Mutations in a nanobody against a stress-response A/B barrel protein

The nanobody covered a largely helical surface of a stress-response A/B barrel domain-containing protein from Flammeovirgaceae, where valines, a proline and other nonpolar residues lay between lysines and histidines. All structures and effects on binding were predicted rather than measured, and may be mistaken.

Target sequence: MINHTVLFKLKEETTATQKQELIDALQALGGKIDELKEIQVKENFSDRSKGFDVVLYSIFDSKADLESYQVHPAHVKVVGENVKPILADILVADIEY

Starting nanobody: QLQLVESGGGLVQAGGSMRLSCAASGSLYKRVVGWHRQAPGKQRELVAAINKKDTDYDDSVKGRFTISRDNTKNTVYLQMNSLKVEDTAVYYCARGSKKPFGEWYWGQGTQVTVSS

This is the structural model for those sequences.
């Protein structure tokens, strides 16, 4: 099993609408990508977030499935349209268990 | 070095059909290939993408456009049906990166003009 966790830091000029659109578009991938076994995209409520305001939690059966997810056309579209325009920084943790 | 060559564009009446082709000089294996379009005064947008058998479409073209791939010819196609004046744009074939947030590798583009 693979846990793929992503922390997003958004540009300071990002609007509340843009943040919600990012969350919704990423969450919708769960219905489009078979390899994505579980996904949750939520706002980070920690006062130790260091500005990483949005968290994506996801589960895959294997590293190969994670690779397929990353190059899936639906994922590529969301990255280009909803993520890249407002992204300031990103932190990724990939755990095998 | 990869080269992407688009063909098949031109003038078509609204309600008509057109097929675009993108011939690649290098491997497209395990890569997203997409058709993007740019209308005058607008930003380039991804309208259809394919990787192996998986596809995705922009909502504005769903049901009208079909992306497909012929691996024996190393060619990606865009079948465009029920064309609207709003589909008028330069259409670009592009190959995606294997890495998240990587850059697209672009063709030169082909003009599609839909007349009323």

Residues were numbered sequentially along each chain, not by an antibody scheme. Initially, the binder's CDR2 lay around target Pro73, while Phe101 in CDR3 rested against a patch formed by target Val79, Val83, Lys84, Leu87 and Ile90. Each variant was made from, and compared with, the baseline, meaning the best nanobody up to that point.

1. A49H/T55F/P100Q gave a large predicted loss of affinity. Binder Ala49 had rested on target Pro73, which Thr55 only grazed, and binder Pro100 had met target Gln70. The variant could not be placed reliably on the target, so no new contacts could explain the loss.

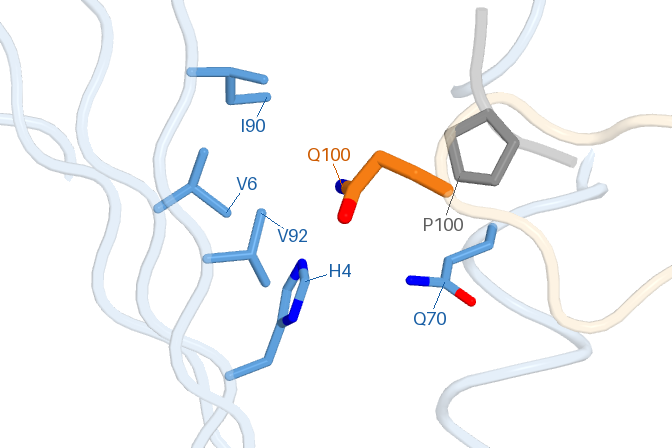
P100Q near target His4, Val6, Gln70, Ile90 and Val92, with the old side chain gray, the new one orange and target residues blue. These views use one predicted model apiece and draw its polar contacts as dashes; the text goes by what most predictions agree on, which may be fewer bonds.

2. D54N/K98I/G102Y left predicted affinity essentially unchanged and was not retained. Binder Asn54 removed a negative charge near target Glu35, Ile98 reached target Gln70, and Tyr102 hydrogen-bonded to that residue's backbone while touching target His75, Val76 and Val79. Binder Glu103 also formed a salt bridge with target Lys84. Binder Val32 and Pro100, however, left target Val71 and Gln70, respectively, perhaps offsetting these additions.

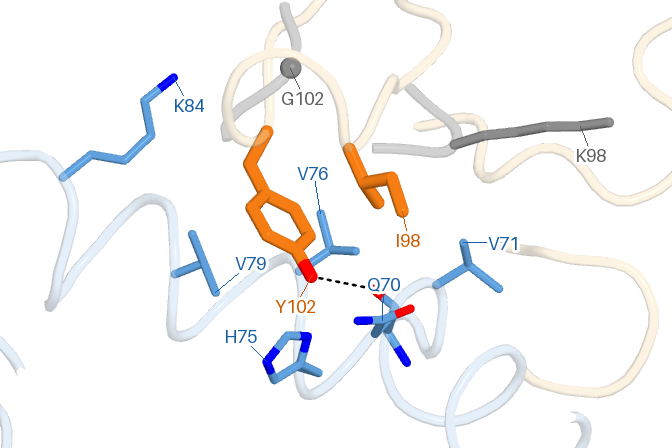
G102Y and K98I with target Gln70, Val71, His75, Val76, Val79 and Lys84.

3. D56V/F101L was expected to enhance affinity and became the baseline. Binder Val56 kept the aspartate's contacts with target Pro73 and Ala74 and added Lys77, while the smaller Leu101 held target Lys84, Leu87 and Ile90 but released Val79 and Val83. Binder Ala49 left target Pro73, and binder Asp58 lost its salt bridge to target Lys77. Valine may have suited its largely nonpolar surroundings better than aspartate, but neither mutation was tested alone.

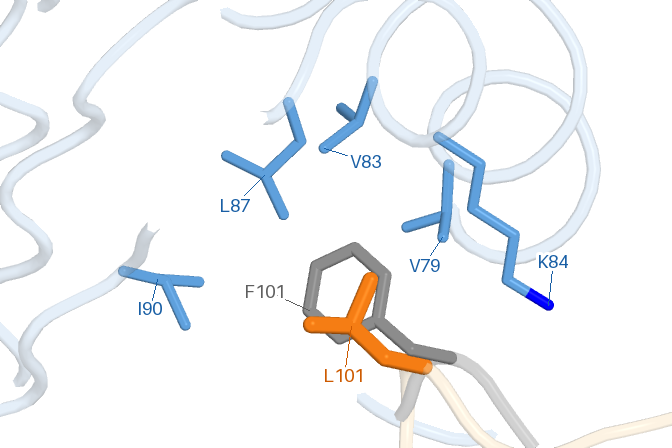
F101L beside target Val79, Val83, Lys84, Leu87 and Ile90.

4. With Y57S/L101I/G102F, predicted affinity was much lower. Binder Ile101 had no stable contact with the patch that leucine had covered, and Pro100 came away from target Gln70 and His75. Binder Phe102 added contact with target Val76, while position 57 remained peripheral. Isoleucine branches next to the backbone and may have fitted the loop poorly, although the other mutations could have contributed.

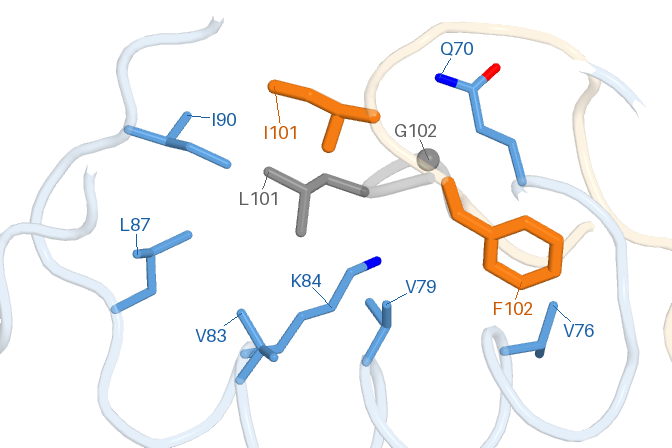
L101I and G102F with target Gln70, Val76, Val79, Val83, Lys84, Leu87 and Ile90.

5. V32Y/N51Y/P100G was expected to reduce affinity sharply. In the baseline, binder Val32 touched target Pro73 and Val76, and Asn51 hydrogen-bonded to the backbone of target Val71. No dependable arrangement of the complex emerged, so crowding by the tyrosines and loosening of CDR3 by glycine remained conjectures.

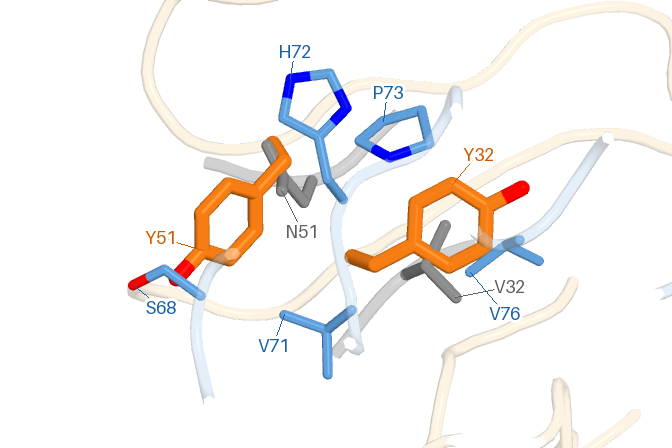
V32Y and N51Y near target Ser68, Val71, His72, Pro73 and Val76.

6. V56I alone produced a large predicted loss. Isoleucine touched target Pro73, Ala74 and Lys77 just as valine had, so the contacts did not explain the result. The site may have had little room for an extra carbon.

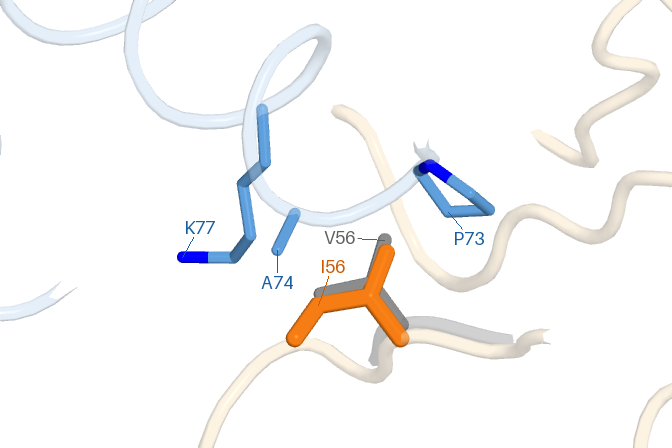
V56I against target Pro73, Ala74 and Lys77.

7. Predicted affinity fell steeply with V32I/Y57A/P100D. Binder Ile32 added target Val71 and Glu103 paired with target Lys84, but Asp100 kept none of proline's contacts. Binder Leu101 exchanged target Lys84 and Leu87 for Val79, and binder Val56 left target Ala74. With position 57 still marginal, the pattern suggested that CDR3 had shifted unfavorably.

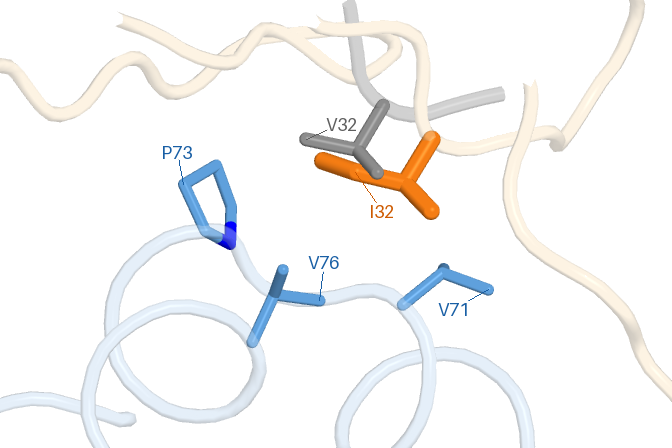
V32I with target Val71, Pro73 and Val76.

8. N51F brought a predicted gain and was carried forward. The binder gave up asparagine's hydrogen bond to the backbone of target Val71, and the new ring lay against both Val71 and Pro73. Covering these nonpolar residues was apparently worth more than the polar bond.

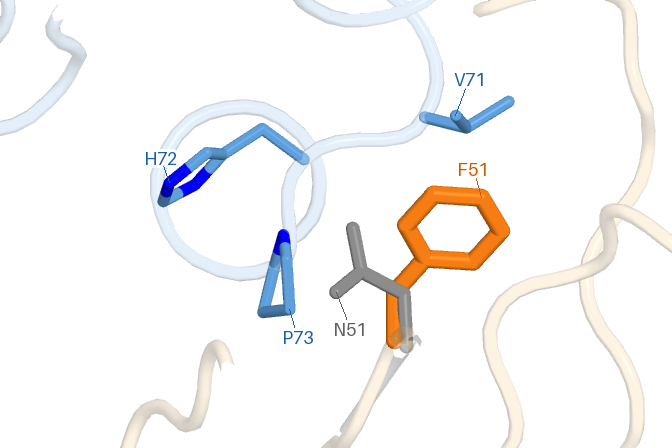
N51F beside target Val71, His72 and Pro73.

9. For G102Y, predicted affinity was lower. The backbone hydrogen bond from binder position 102 to target Lys84 persisted, but the ring made none of the contacts seen in variant 2. In this setting, tyrosine may have cost glycine's backbone freedom without adding useful packing.

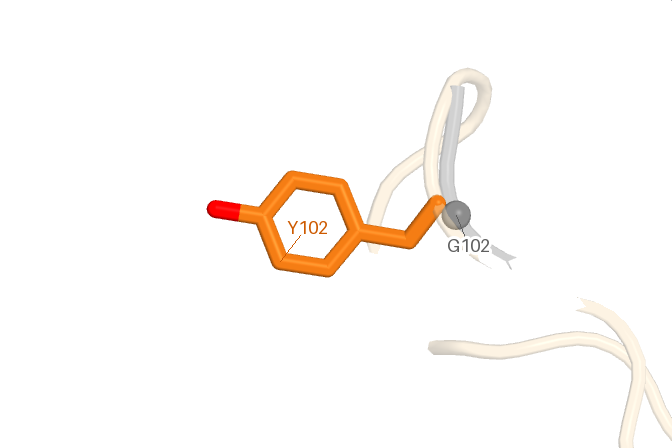
G102Y, with no target residue near enough to be drawn.

10. T55V/L101V was expected to reduce affinity greatly. Binder position 55 stayed at the fringe, whereas Val101 lost leucine's hold on target Lys84, Leu87 and Ile90 and only brushed Gln70, His75 and Val79. The packing of binder Pro100 disappeared too. The resemblance to variant 4 suggested that β-branched side chains were poorly suited to position 101.

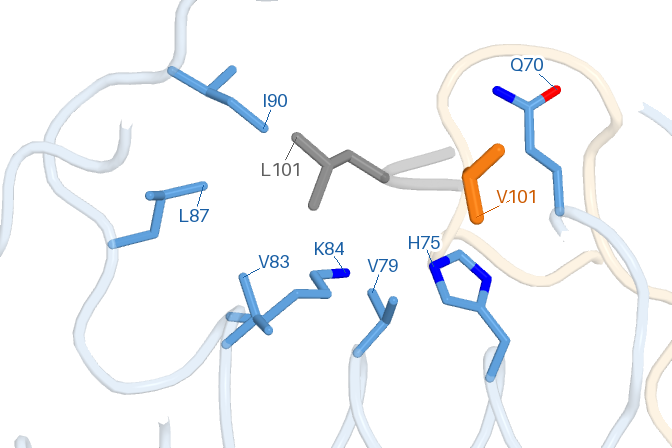
L101V with target Gln70, His75, Val79, Val83, Lys84, Leu87 and Ile90.

11. I50Y resulted in a predicted loss. Both side chains only skimmed target Pro73, and binder Asp54 gained a hydrogen bond to target His72. The contacts therefore did not account for the decline.

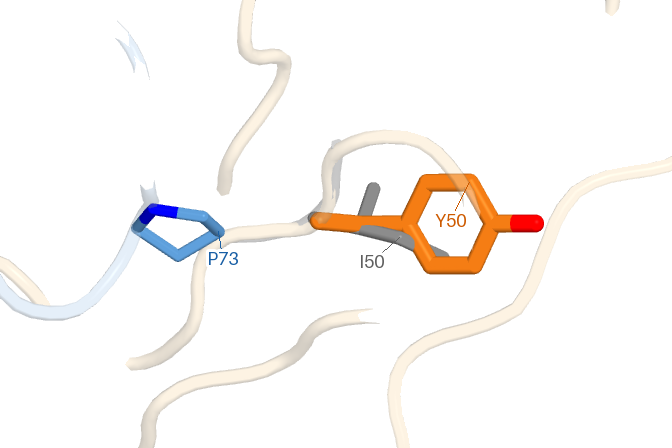
I50Y near target Pro73.

12. A large predicted loss followed V56A/S97I/P100L. The shorter binder Ala56 no longer reached target Ala74, and neither Ile97 nor Leu100 in CDR3 held a stable contact. Binder Leu101, though unchanged, lost target Lys84, Leu87 and Ile90. Both thinner CDR2 packing and a displaced CDR3 could have contributed.

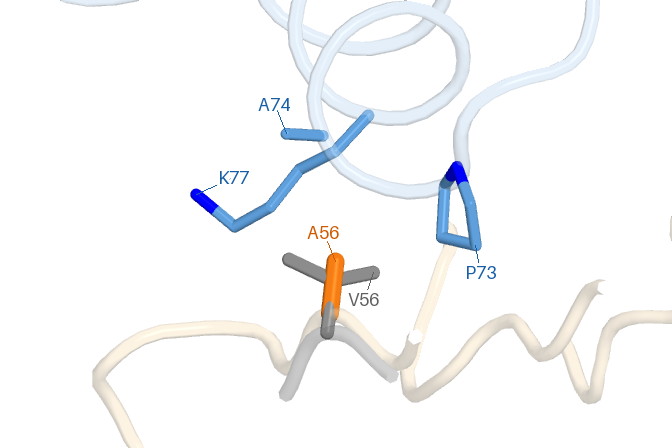
V56A with target Pro73, Ala74 and Lys77.

13. F51W/Y57F/P100A had far lower predicted affinity. It replaced both binder Phe51, which had covered target Val71 and Pro73, and binder Pro100, which had touched target Gln70 and His75. The resulting complex was too uncertain to interpret, leaving the fit of tryptophan unresolved.

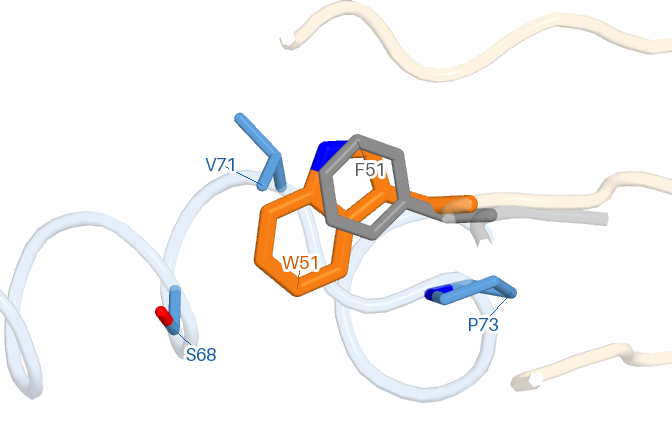
F51W near target Ser68, Val71 and Pro73.

14. P100I by itself was expected to reduce affinity markedly. Isoleucine lost proline's contacts with target Gln70 and His75, and the adjacent binder Leu101 moved from target Lys84, Leu87 and Ile90 to Val79. Proline restricts the backbone, so it plausibly held CDR3 in a shape that presented its neighbor to the patch.

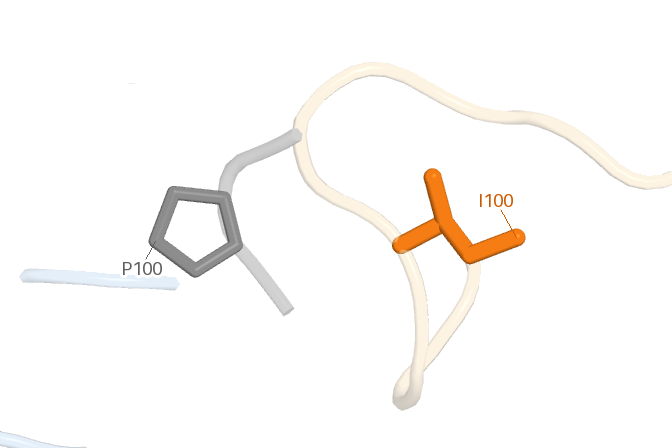
P100I, with the old binder laid onto the new pose and no target residue close enough to be drawn.

15. F51Y/P100I gave a large predicted loss. Binder Tyr51 preserved phenylalanine's contacts with target Val71 and Pro73, but Ile100 was disengaged and binder Leu101 traded target Lys84 and Leu87 for Val79. Because P100I alone had sufficed for a large predicted loss, little could be concluded about tyrosine.

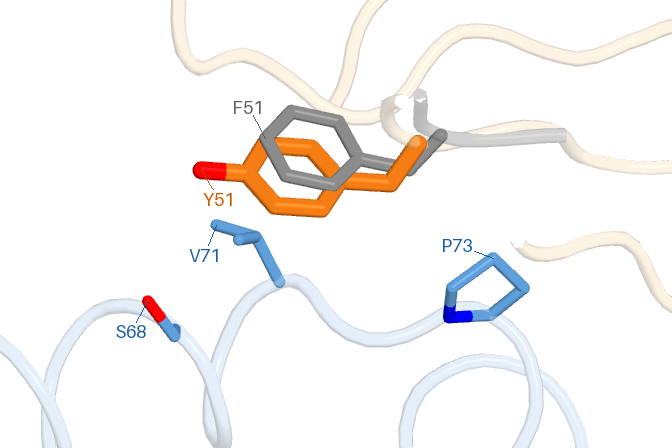
F51Y beside target Ser68, Val71 and Pro73.

16. With V33M/G96L/L101Y, predicted affinity was higher, and all three mutations were kept. Binder Leu96 reached target Val76, where glycine had offered no side chain, while binder Met33 made no stable contact. Binder Tyr101 kept target Leu87 and Ile90, added Val79 and Val83, and had a backbone hydrogen bond to Lys84 in place of leucine's packing. Binder Glu103 gained a salt bridge to target Lys84 and Val32 touched target Val71, although Pro100 lost its contacts. Broader nonpolar coverage was a plausible cause, but no single mutation could be credited.

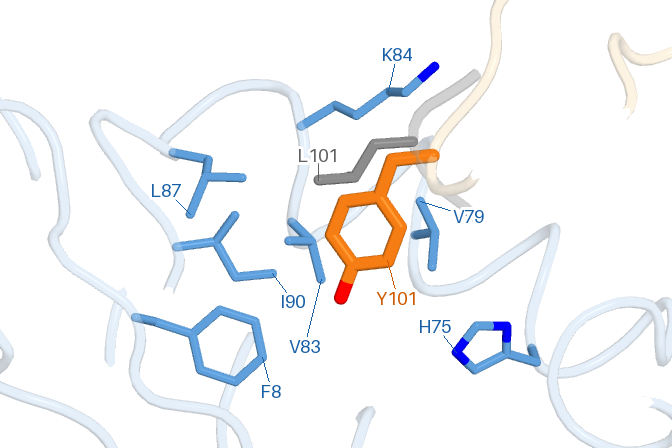
L101Y with target Phe8, His75, Val79, Val83, Lys84, Leu87 and Ile90.

Variant 16 was the best design overall. It carried V33M/N51F/D56V/G96L/F101Y relative to the starting nanobody, with much higher predicted affinity and a confidently modelled interface.

Final nanobody: QLQLVESGGGLVQAGGSMRLSCAASGSLYKRVMGWHRQAPGKQRELVAAIFKKDTVYDDSVKGRFTISRDNTKNTVYLQMNSLKVEDTAVYYCARLSKKPYGEWYWGQGTQVTVSS

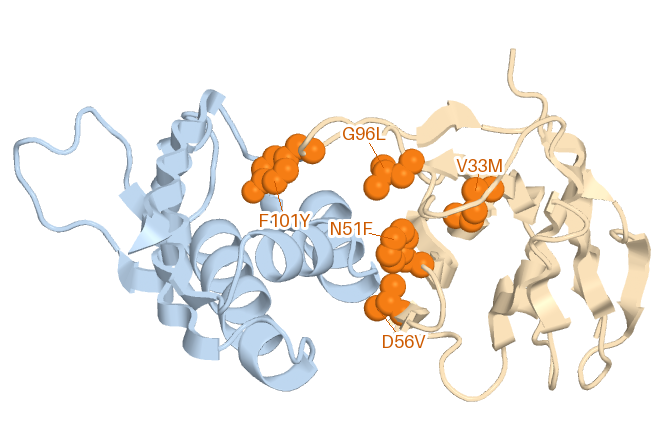
The final complex, with the target pale blue, the binder pale orange and side chains that differ from the start shown as orange spheres.

Overall, the predictions favored close nonpolar coverage of two target regions. Around target Val71 to Lys77, they favored phenylalanine at binder position 51 and a compact valine at 56, with binder Val32, Leu96 and Trp104 covering target Val76. On the patch from target Val79 to Ile90, binder position 101 accommodated leucine or an aromatic ring, with tyrosine in the best design. Beside it, the binder's Gly102 backbone and acidic Glu103 engaged target Lys84.

The predictions also favored keeping binder Pro100, probably more for loop shape than for direct contact, since every variant that replaced it fared much worse. They disfavored isoleucine at binder position 56, tyrosine at 50 and, on evidence from combined mutations only, β-branched residues at 101. No variant with an aromatic residue at 102 brought a predicted gain.